A tryptophan set in a strand, near an acidic helix, is the most distinctive residue of this site on Corynebacterium barstar, a barnase inhibitor. The binder is a nanobody. All structures and outcomes here come from computational prediction, and none is measured.

Target sequence: MSVGRAYVAFDLDQVPHGDIQDFLHWFDLAAEFDDDSGTTTPELTRWYEALRAQYQPTPGWDGTKYFVARDFVWARISDAAAEDTARQLARELGVGFYITGDSTIKVELPDGTVIA

Starting nanobody: QVQLVESGGGLVQPGGSLRLSCAASGFTFDFFDMNWVRQPPGKGLEWVSDISSFGDTTTYADSVEGRFTIIRDNDKKMVYLQMTSLKTEDTAVYYCARGTAGGLLTGTLDGLDYEGQGTQVTVSS

Residues are numbered sequentially along each chain, without an antibody numbering scheme. Every swap is made in the nanobody, on the best design so far, called the template.

## Candidate 1

Phe32 to Glu with Ala101 to Met produces weaker predicted binding. Neither this candidate nor the starting design is placed reliably on the target, so contacts cannot explain the difference. The starting design remains the template.

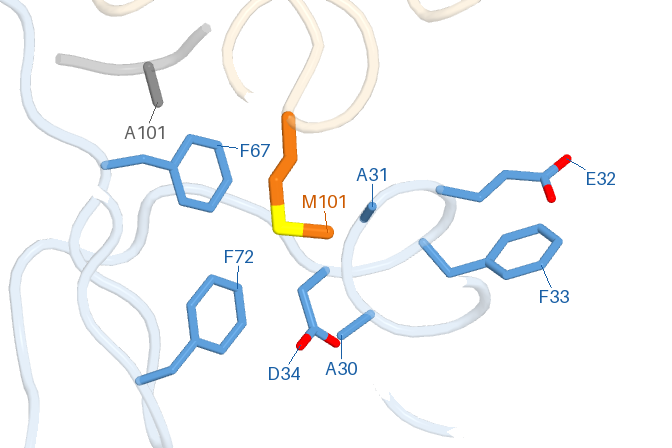
Ala101 to Met near target Glu32 and Phe67, with the old binder laid onto the new pose, the old side chain gray, the new orange and target residues blue. Only one of the repeated predictions is pictured each time, with dashes for its possible hydrogen bonds; the text follows the consensus of the predictions, so the two can differ.

## Candidate 2

With Phe31 to Ile and Leu104 to His, computed affinity improves over the template. A defined binding position emerges: binder Ile31 rests against target Ala31, Phe67 and Trp74, while binder His104 hydrogen-bonds to target Tyr98 and touches Ile105. An aliphatic side chain plausibly suits that hydrophobic patch, and histidine offers a polar group that leucine lacks. Neither swap is isolated here, and both carry forward.

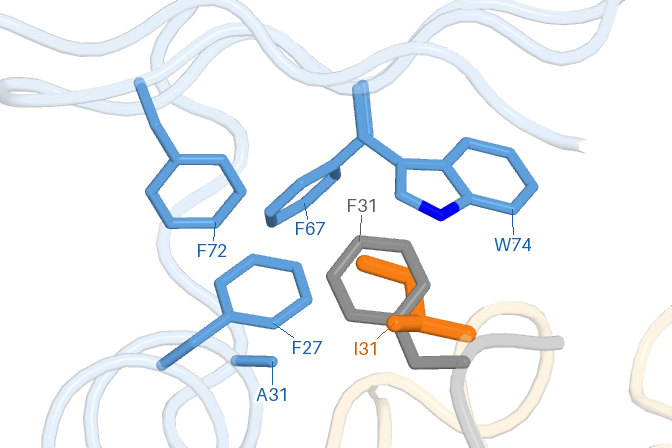
Phe31 to Ile beside target Ala31, Phe67 and Trp74.

## Candidate 3

What Thr100 to Val and Gly102 to Asp do to predicted binding is weaken it greatly. In the template, Thr100 grazes target Asp28, and the Gly102 backbone hydrogen-bonds to target Tyr98 and Gly101. The candidate has no dependable placement, perhaps because its new carboxylate is repelled by target Asp28.

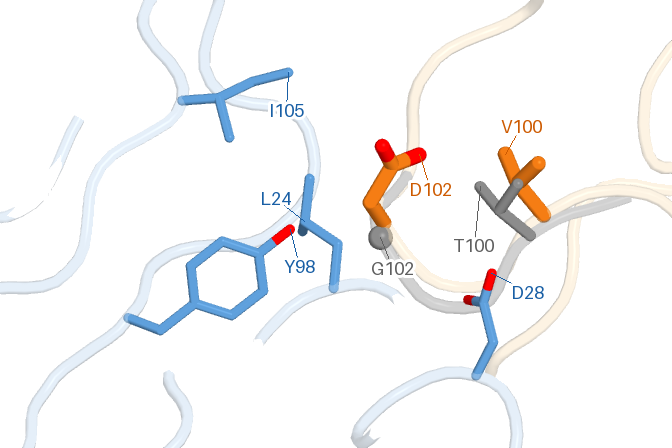
Gly102 to Asp and Thr100 to Val near target Asp28 and Tyr98.

## Candidate 4

For Ile31 to Leu with Phe32 to Trp, modelled binding deteriorates relative to the template. Binder Ile31 covers the hydrophobic patch and Phe32 lies against target Ala31 and Glu32, but after the swaps the docking becomes uncertain. Tryptophan may be too bulky beside the helix, although this pair alone cannot assign the loss.

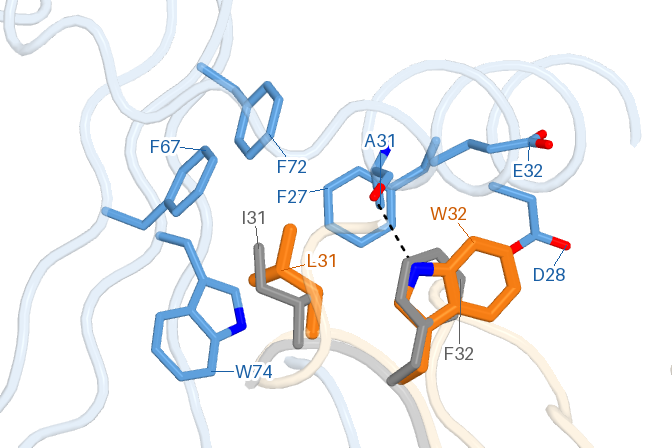
Ile31 to Leu and Phe32 to Trp near target Ala31, Glu32 and Trp74.

## Candidate 5

Gly26 to Phe with Ser53 to Leu yields weaker predicted binding. The template's Gly26 only brushes target Glu32, and its Ser53 has no consistent partner. With the larger side chains the nanobody loses its defined position, a result these sparse contacts do not explain.

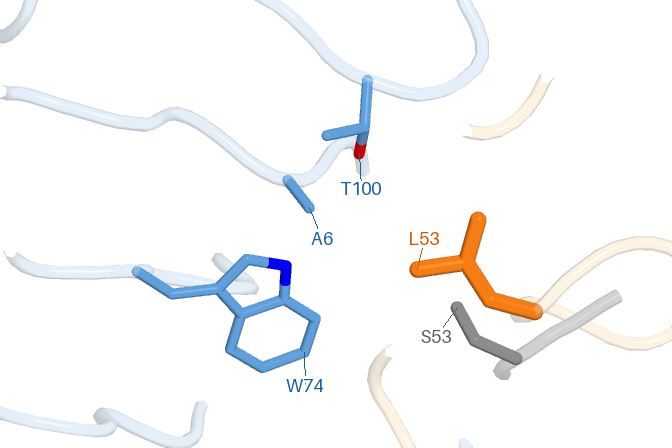
Ser53 to Leu near target Ala6, Trp74 and Thr100.

## Candidate 6

With Phe32 to Ile and Phe54 to Leu, computed affinity declines sharply. In the template, Phe32 meets the target helix and Phe54 lies across target Gly4, Arg5, Trp74 and Arg76. No reliable arrangement survives, suggesting that smaller aliphatic groups cannot replace one or both flat rings.

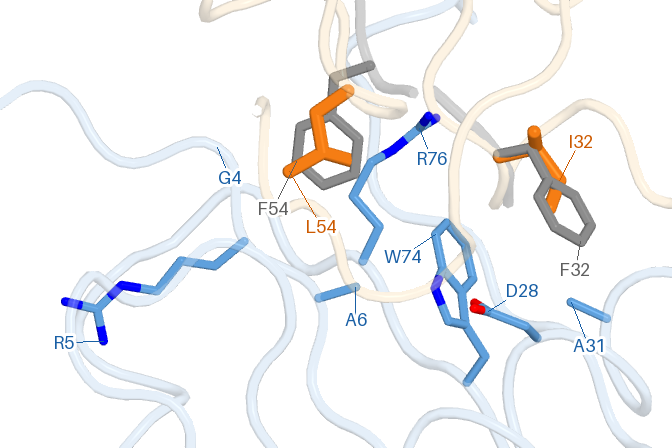
Phe54 to Leu and Phe32 to Ile near target Arg5, Ala31 and Arg76.

## Candidate 7

The predicted effect of His104 to Leu and Leu109 to Pro is to weaken binding. Leucine cannot make the hydrogen bond from binder His104 to target Tyr98, and the complex becomes poorly defined. Binder Leu109 has no lasting target contact, but proline there could distort the loop, so either swap may be responsible.

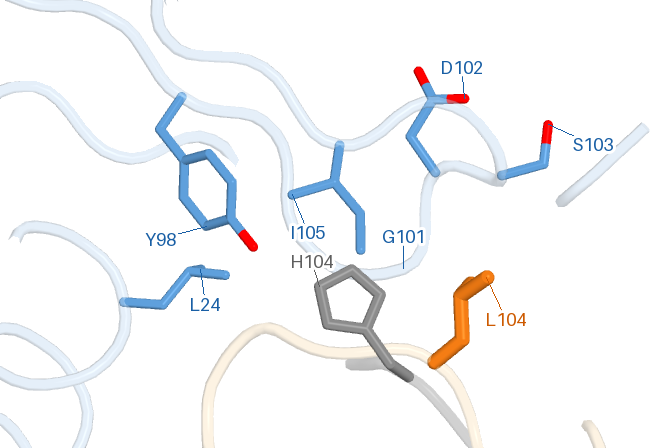
His104 to Leu near target Leu24, Tyr98 and Ile105.

## Candidate 8

For Asp30 to Ser with Phe54 to Arg, modelled binding deteriorates severely. Serine removes the charge that pairs binder Asp30 with target Lys65, and arginine replaces a ring lying against target Arg5 and Arg76. Lost attraction and added repulsion could both explain why the candidate cannot be placed with confidence.

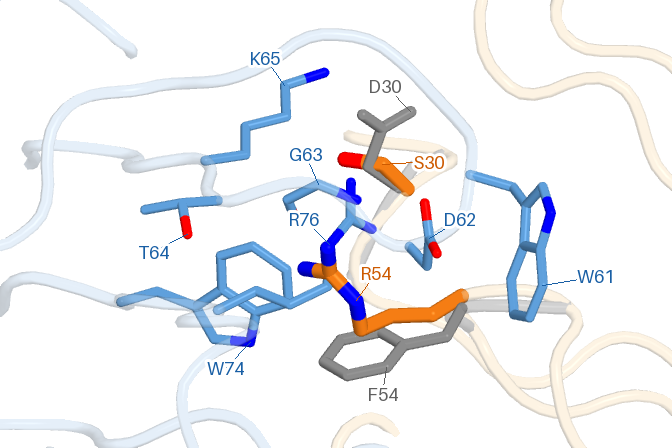
Phe54 to Arg and Asp30 to Ser near target Lys65 and Arg76, with the variant laid onto the earlier design's pose.

## Candidate 9

Thr28 to Asn with Ile31 to Leu produces tighter predicted binding. Binder Thr28 hydrogen-bonds to the target backbone at Ala31, Glu32 and Phe33; Asn28 bonds to it at Ala31 and Asp34, still touching target Phe67. Binder Leu31 keeps the same hydrophobic partners, while binder Phe27 loses its packing against target Glu32.

The rearranged hydrogen bonds may supply the gain, though neither swap is tested alone. Leucine's acceptance here also points to tryptophan as the likelier problem in candidate 4. Both swaps enter the template.

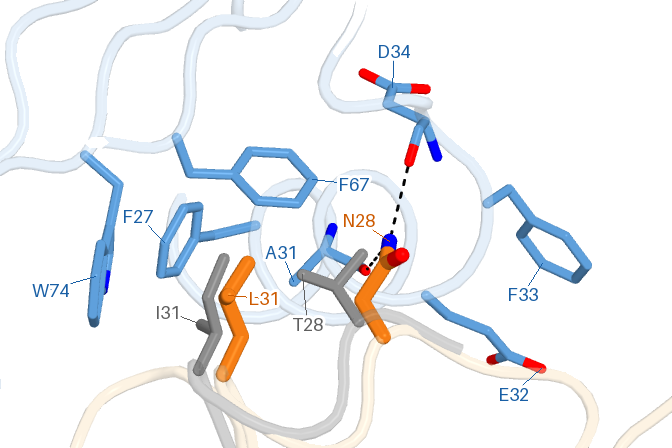
Thr28 to Asn and Ile31 to Leu near target Ala31, Asp34 and Phe67.

## Candidate 10

With Leu31 to Lys and Gly102 to Ser, computed affinity falls far below the template's. Binder Lys31 still reaches target Phe67 and Trp74 but loses Ala31. Binder Ser102 hydrogen-bonds to target Asp28 in place of glycine's links to Tyr98 and Gly101. Elsewhere, binder Asn28 releases target Asp34 and Phe67, and binder His104 loses its bond to target Tyr98. Placing a charge on the hydrophobic patch is a plausible cause.

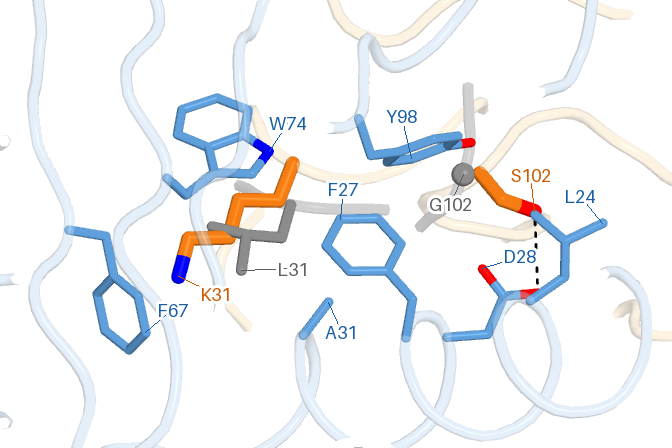
Gly102 to Ser and Leu31 to Lys near target Asp28, Phe67 and Trp74.

## Candidate 11

What Thr57 to Ser and Gly102 to Ser do to predicted binding is strengthen it. Binder Ser102 keeps the backbone bonds to target Tyr98 and Gly101 and adds side-chain and backbone bonds to target Asp28, a natural partner for a hydroxyl. Binder His104 trades its bond to target Tyr98 for contact with Leu24. Binder position 57 only skims the target, at Val3 before and Ser2 after.

The contacts suggest that Ser102 contributes more, and that lysine drives the loss in candidate 10. Both serines carry forward.

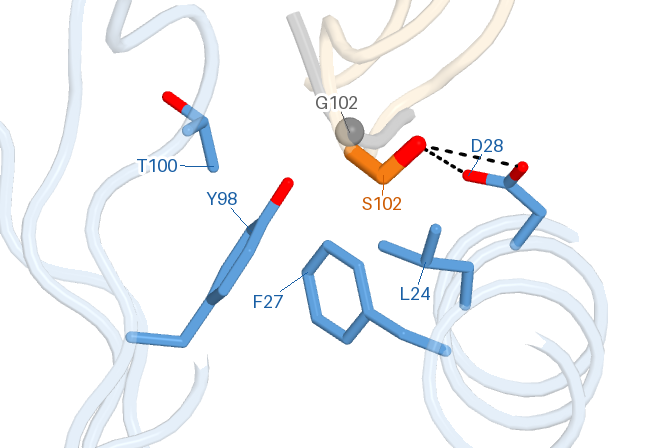
Gly102 to Ser near target Asp28 and Tyr98.

## Candidate 12

For Phe32 to Lys, modelled binding deteriorates greatly. The lysine keeps contact with target Ala31 and Glu32 and even adds a salt bridge and a hydrogen bond to target Asp28. These apparently fail to repay the loss of the ring and the cost of desolvating a charge.

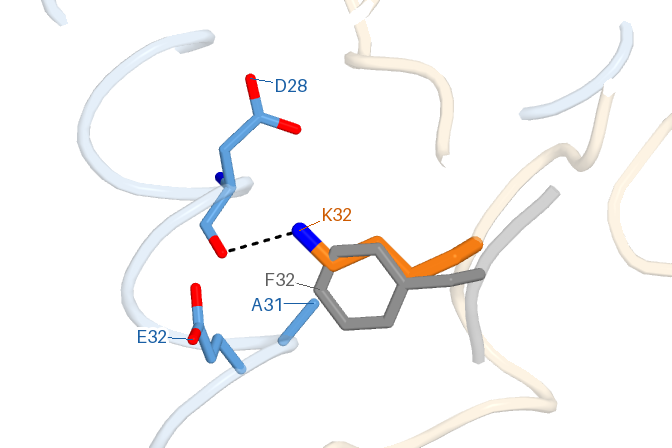
Phe32 to Lys beside target Asp28, Ala31 and Glu32.

## Candidate 13

Ser52 to Trp gives tighter predicted binding. Neither side chain touches the target consistently, so the effect appears indirect, perhaps through loop shape. The backbone of binder Ser53 gains a hydrogen bond to target Arg76, binder Asn74 meets target Trp61, and binder Asp56 leaves target Val3. The swap joins the template.

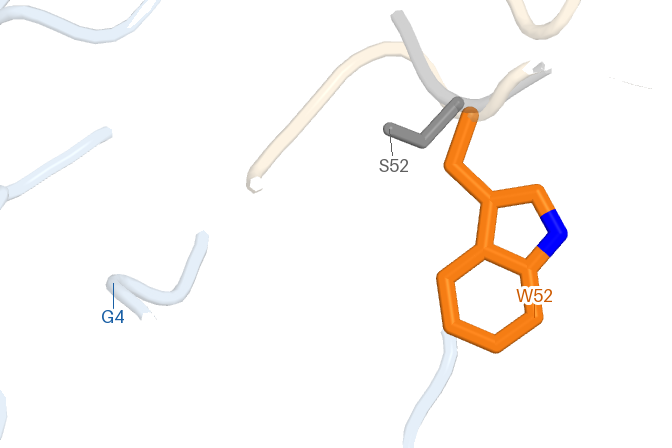
Ser52 to Trp, shown with target Gly4.

## Candidate 14

With Phe27 to Ile, computed affinity declines steeply. Binder Phe27 hardly reaches target Glu32, and isoleucine has no steady partner, so direct contacts explain little. Farther away, binder Ser102 loses target Tyr98 and binder Phe54 loses target Ala6 while gaining Ser78. The ring may support the nanobody's loops from within.

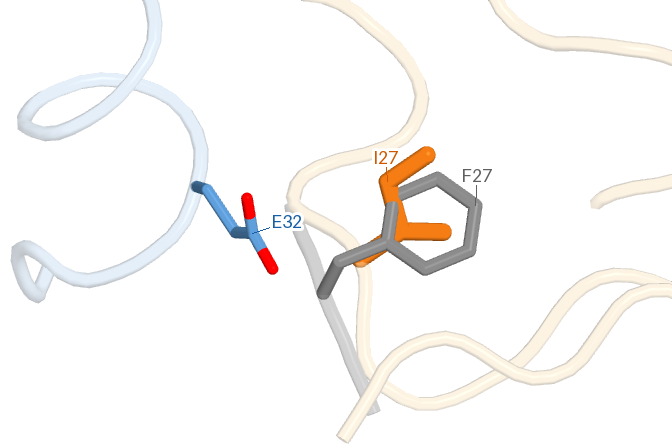
Phe27 to Ile, shown with target Glu32.

## Candidate 15

The predicted effect of Ala101 to Asn and Gly103 to Thr is to weaken binding substantially. Binder Asn101 keeps alanine's contacts with target Phe27 and Asp28 and adds a hydrogen bond to the latter, while binder Thr103 loses glycine's faint touch on target Gly101. Binder Thr100 slips off target Asp28, and binder Ser102 loses its bond to target Tyr98. This loop may have little room for larger residues.

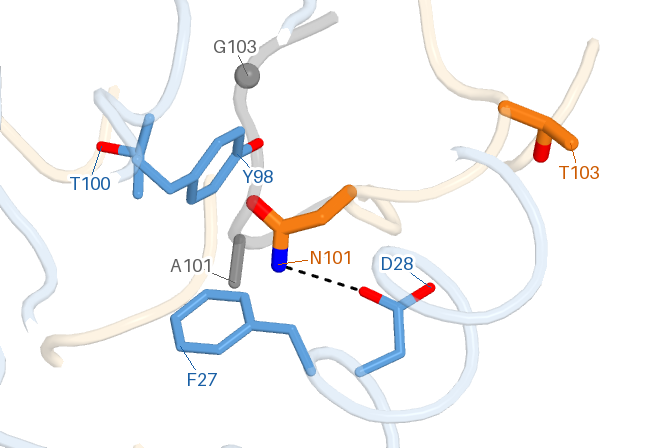
Ala101 to Asn and Gly103 to Thr near target Phe27, Asp28 and Tyr98, with the old binder laid onto the new pose.

## Candidate 16

For Asn28 to Lys, modelled binding deteriorates sharply. Lysine retains the bonds to the target backbone at Ala31 and Asp34 and adds one at Glu32. Binder Asp30 gains a salt bridge to target Arg76, but binder Ser53, Phe54 and Ala101 lose contacts with target Arg76, Ala6 and Phe27, respectively. The longer side chain may shift the nanobody at the other loops' expense.

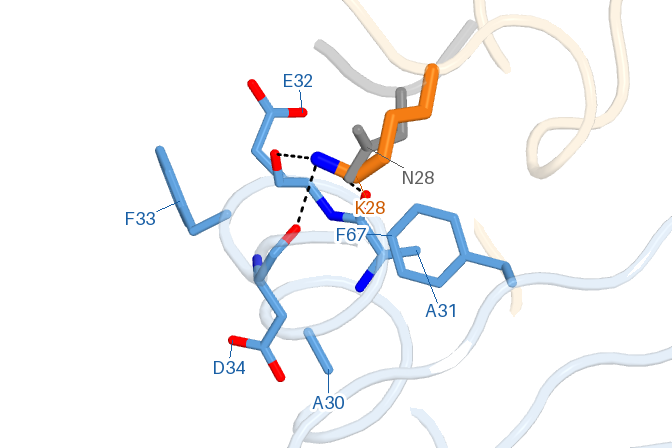
Asn28 to Lys near target Ala31, Glu32, Asp34 and Phe67.

## What the target favors

Candidate 13 is the best design overall, carrying Thr28 to Asn, Phe31 to Leu, Ser52 to Trp, Thr57 to Ser, Gly102 to Ser and Leu104 to His. Its predicted binding is far better than the starting design's, and its interface is modelled with moderate confidence.

Final nanobody: QVQLVESGGGLVQPGGSLRLSCAASGFNFDLFDMNWVRQPPGKGLEWVSDIWSFGDSTTYADSVEGRFTIIRDNDKKMVYLQMTSLKTEDTAVYYCARGTASGHLTGTLDGLDYEGQGTQVTVSS

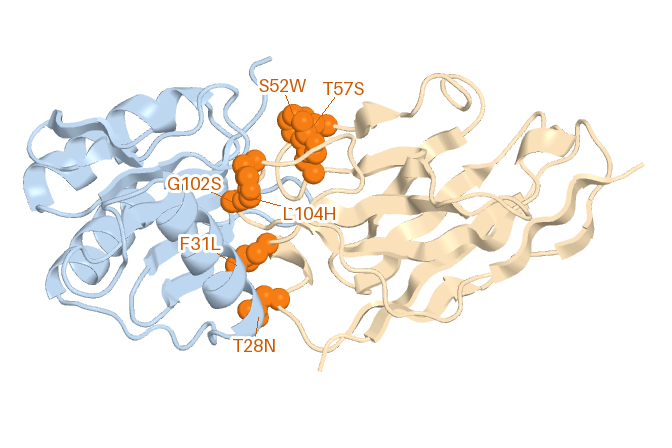
The whole final complex, with the target pale blue, the binder pale orange and side chains that differ from the start as orange spheres.

The predictions favor an aliphatic residue at binder position 31, against target Ala31, Phe67 and Trp74. They favor phenylalanines at binder positions 32 and 54, the first on the helix and the second against target Arg5 and Arg76. Around this core, binder Asn28 hydrogen-bonds to the target backbone, and binder Asp30 and Arg98 pair with target Lys65 and Glu32.

In the nanobody's third loop, the preference is for small residues at 101 to 103, with Ser102 bridging target Asp28 and Tyr98, followed by histidine against target Leu24 and Ile105. Aromatic residues at binder positions 27 and 52 appear to help indirectly.

The predictions argue against charges at binder positions 31, 32 and 54, an acid at 102 and lysine at 28, although only the lysines at 28 and 32 are tested alone. They also disfavor adding a local hydrogen bond or salt bridge at the expense of existing packing.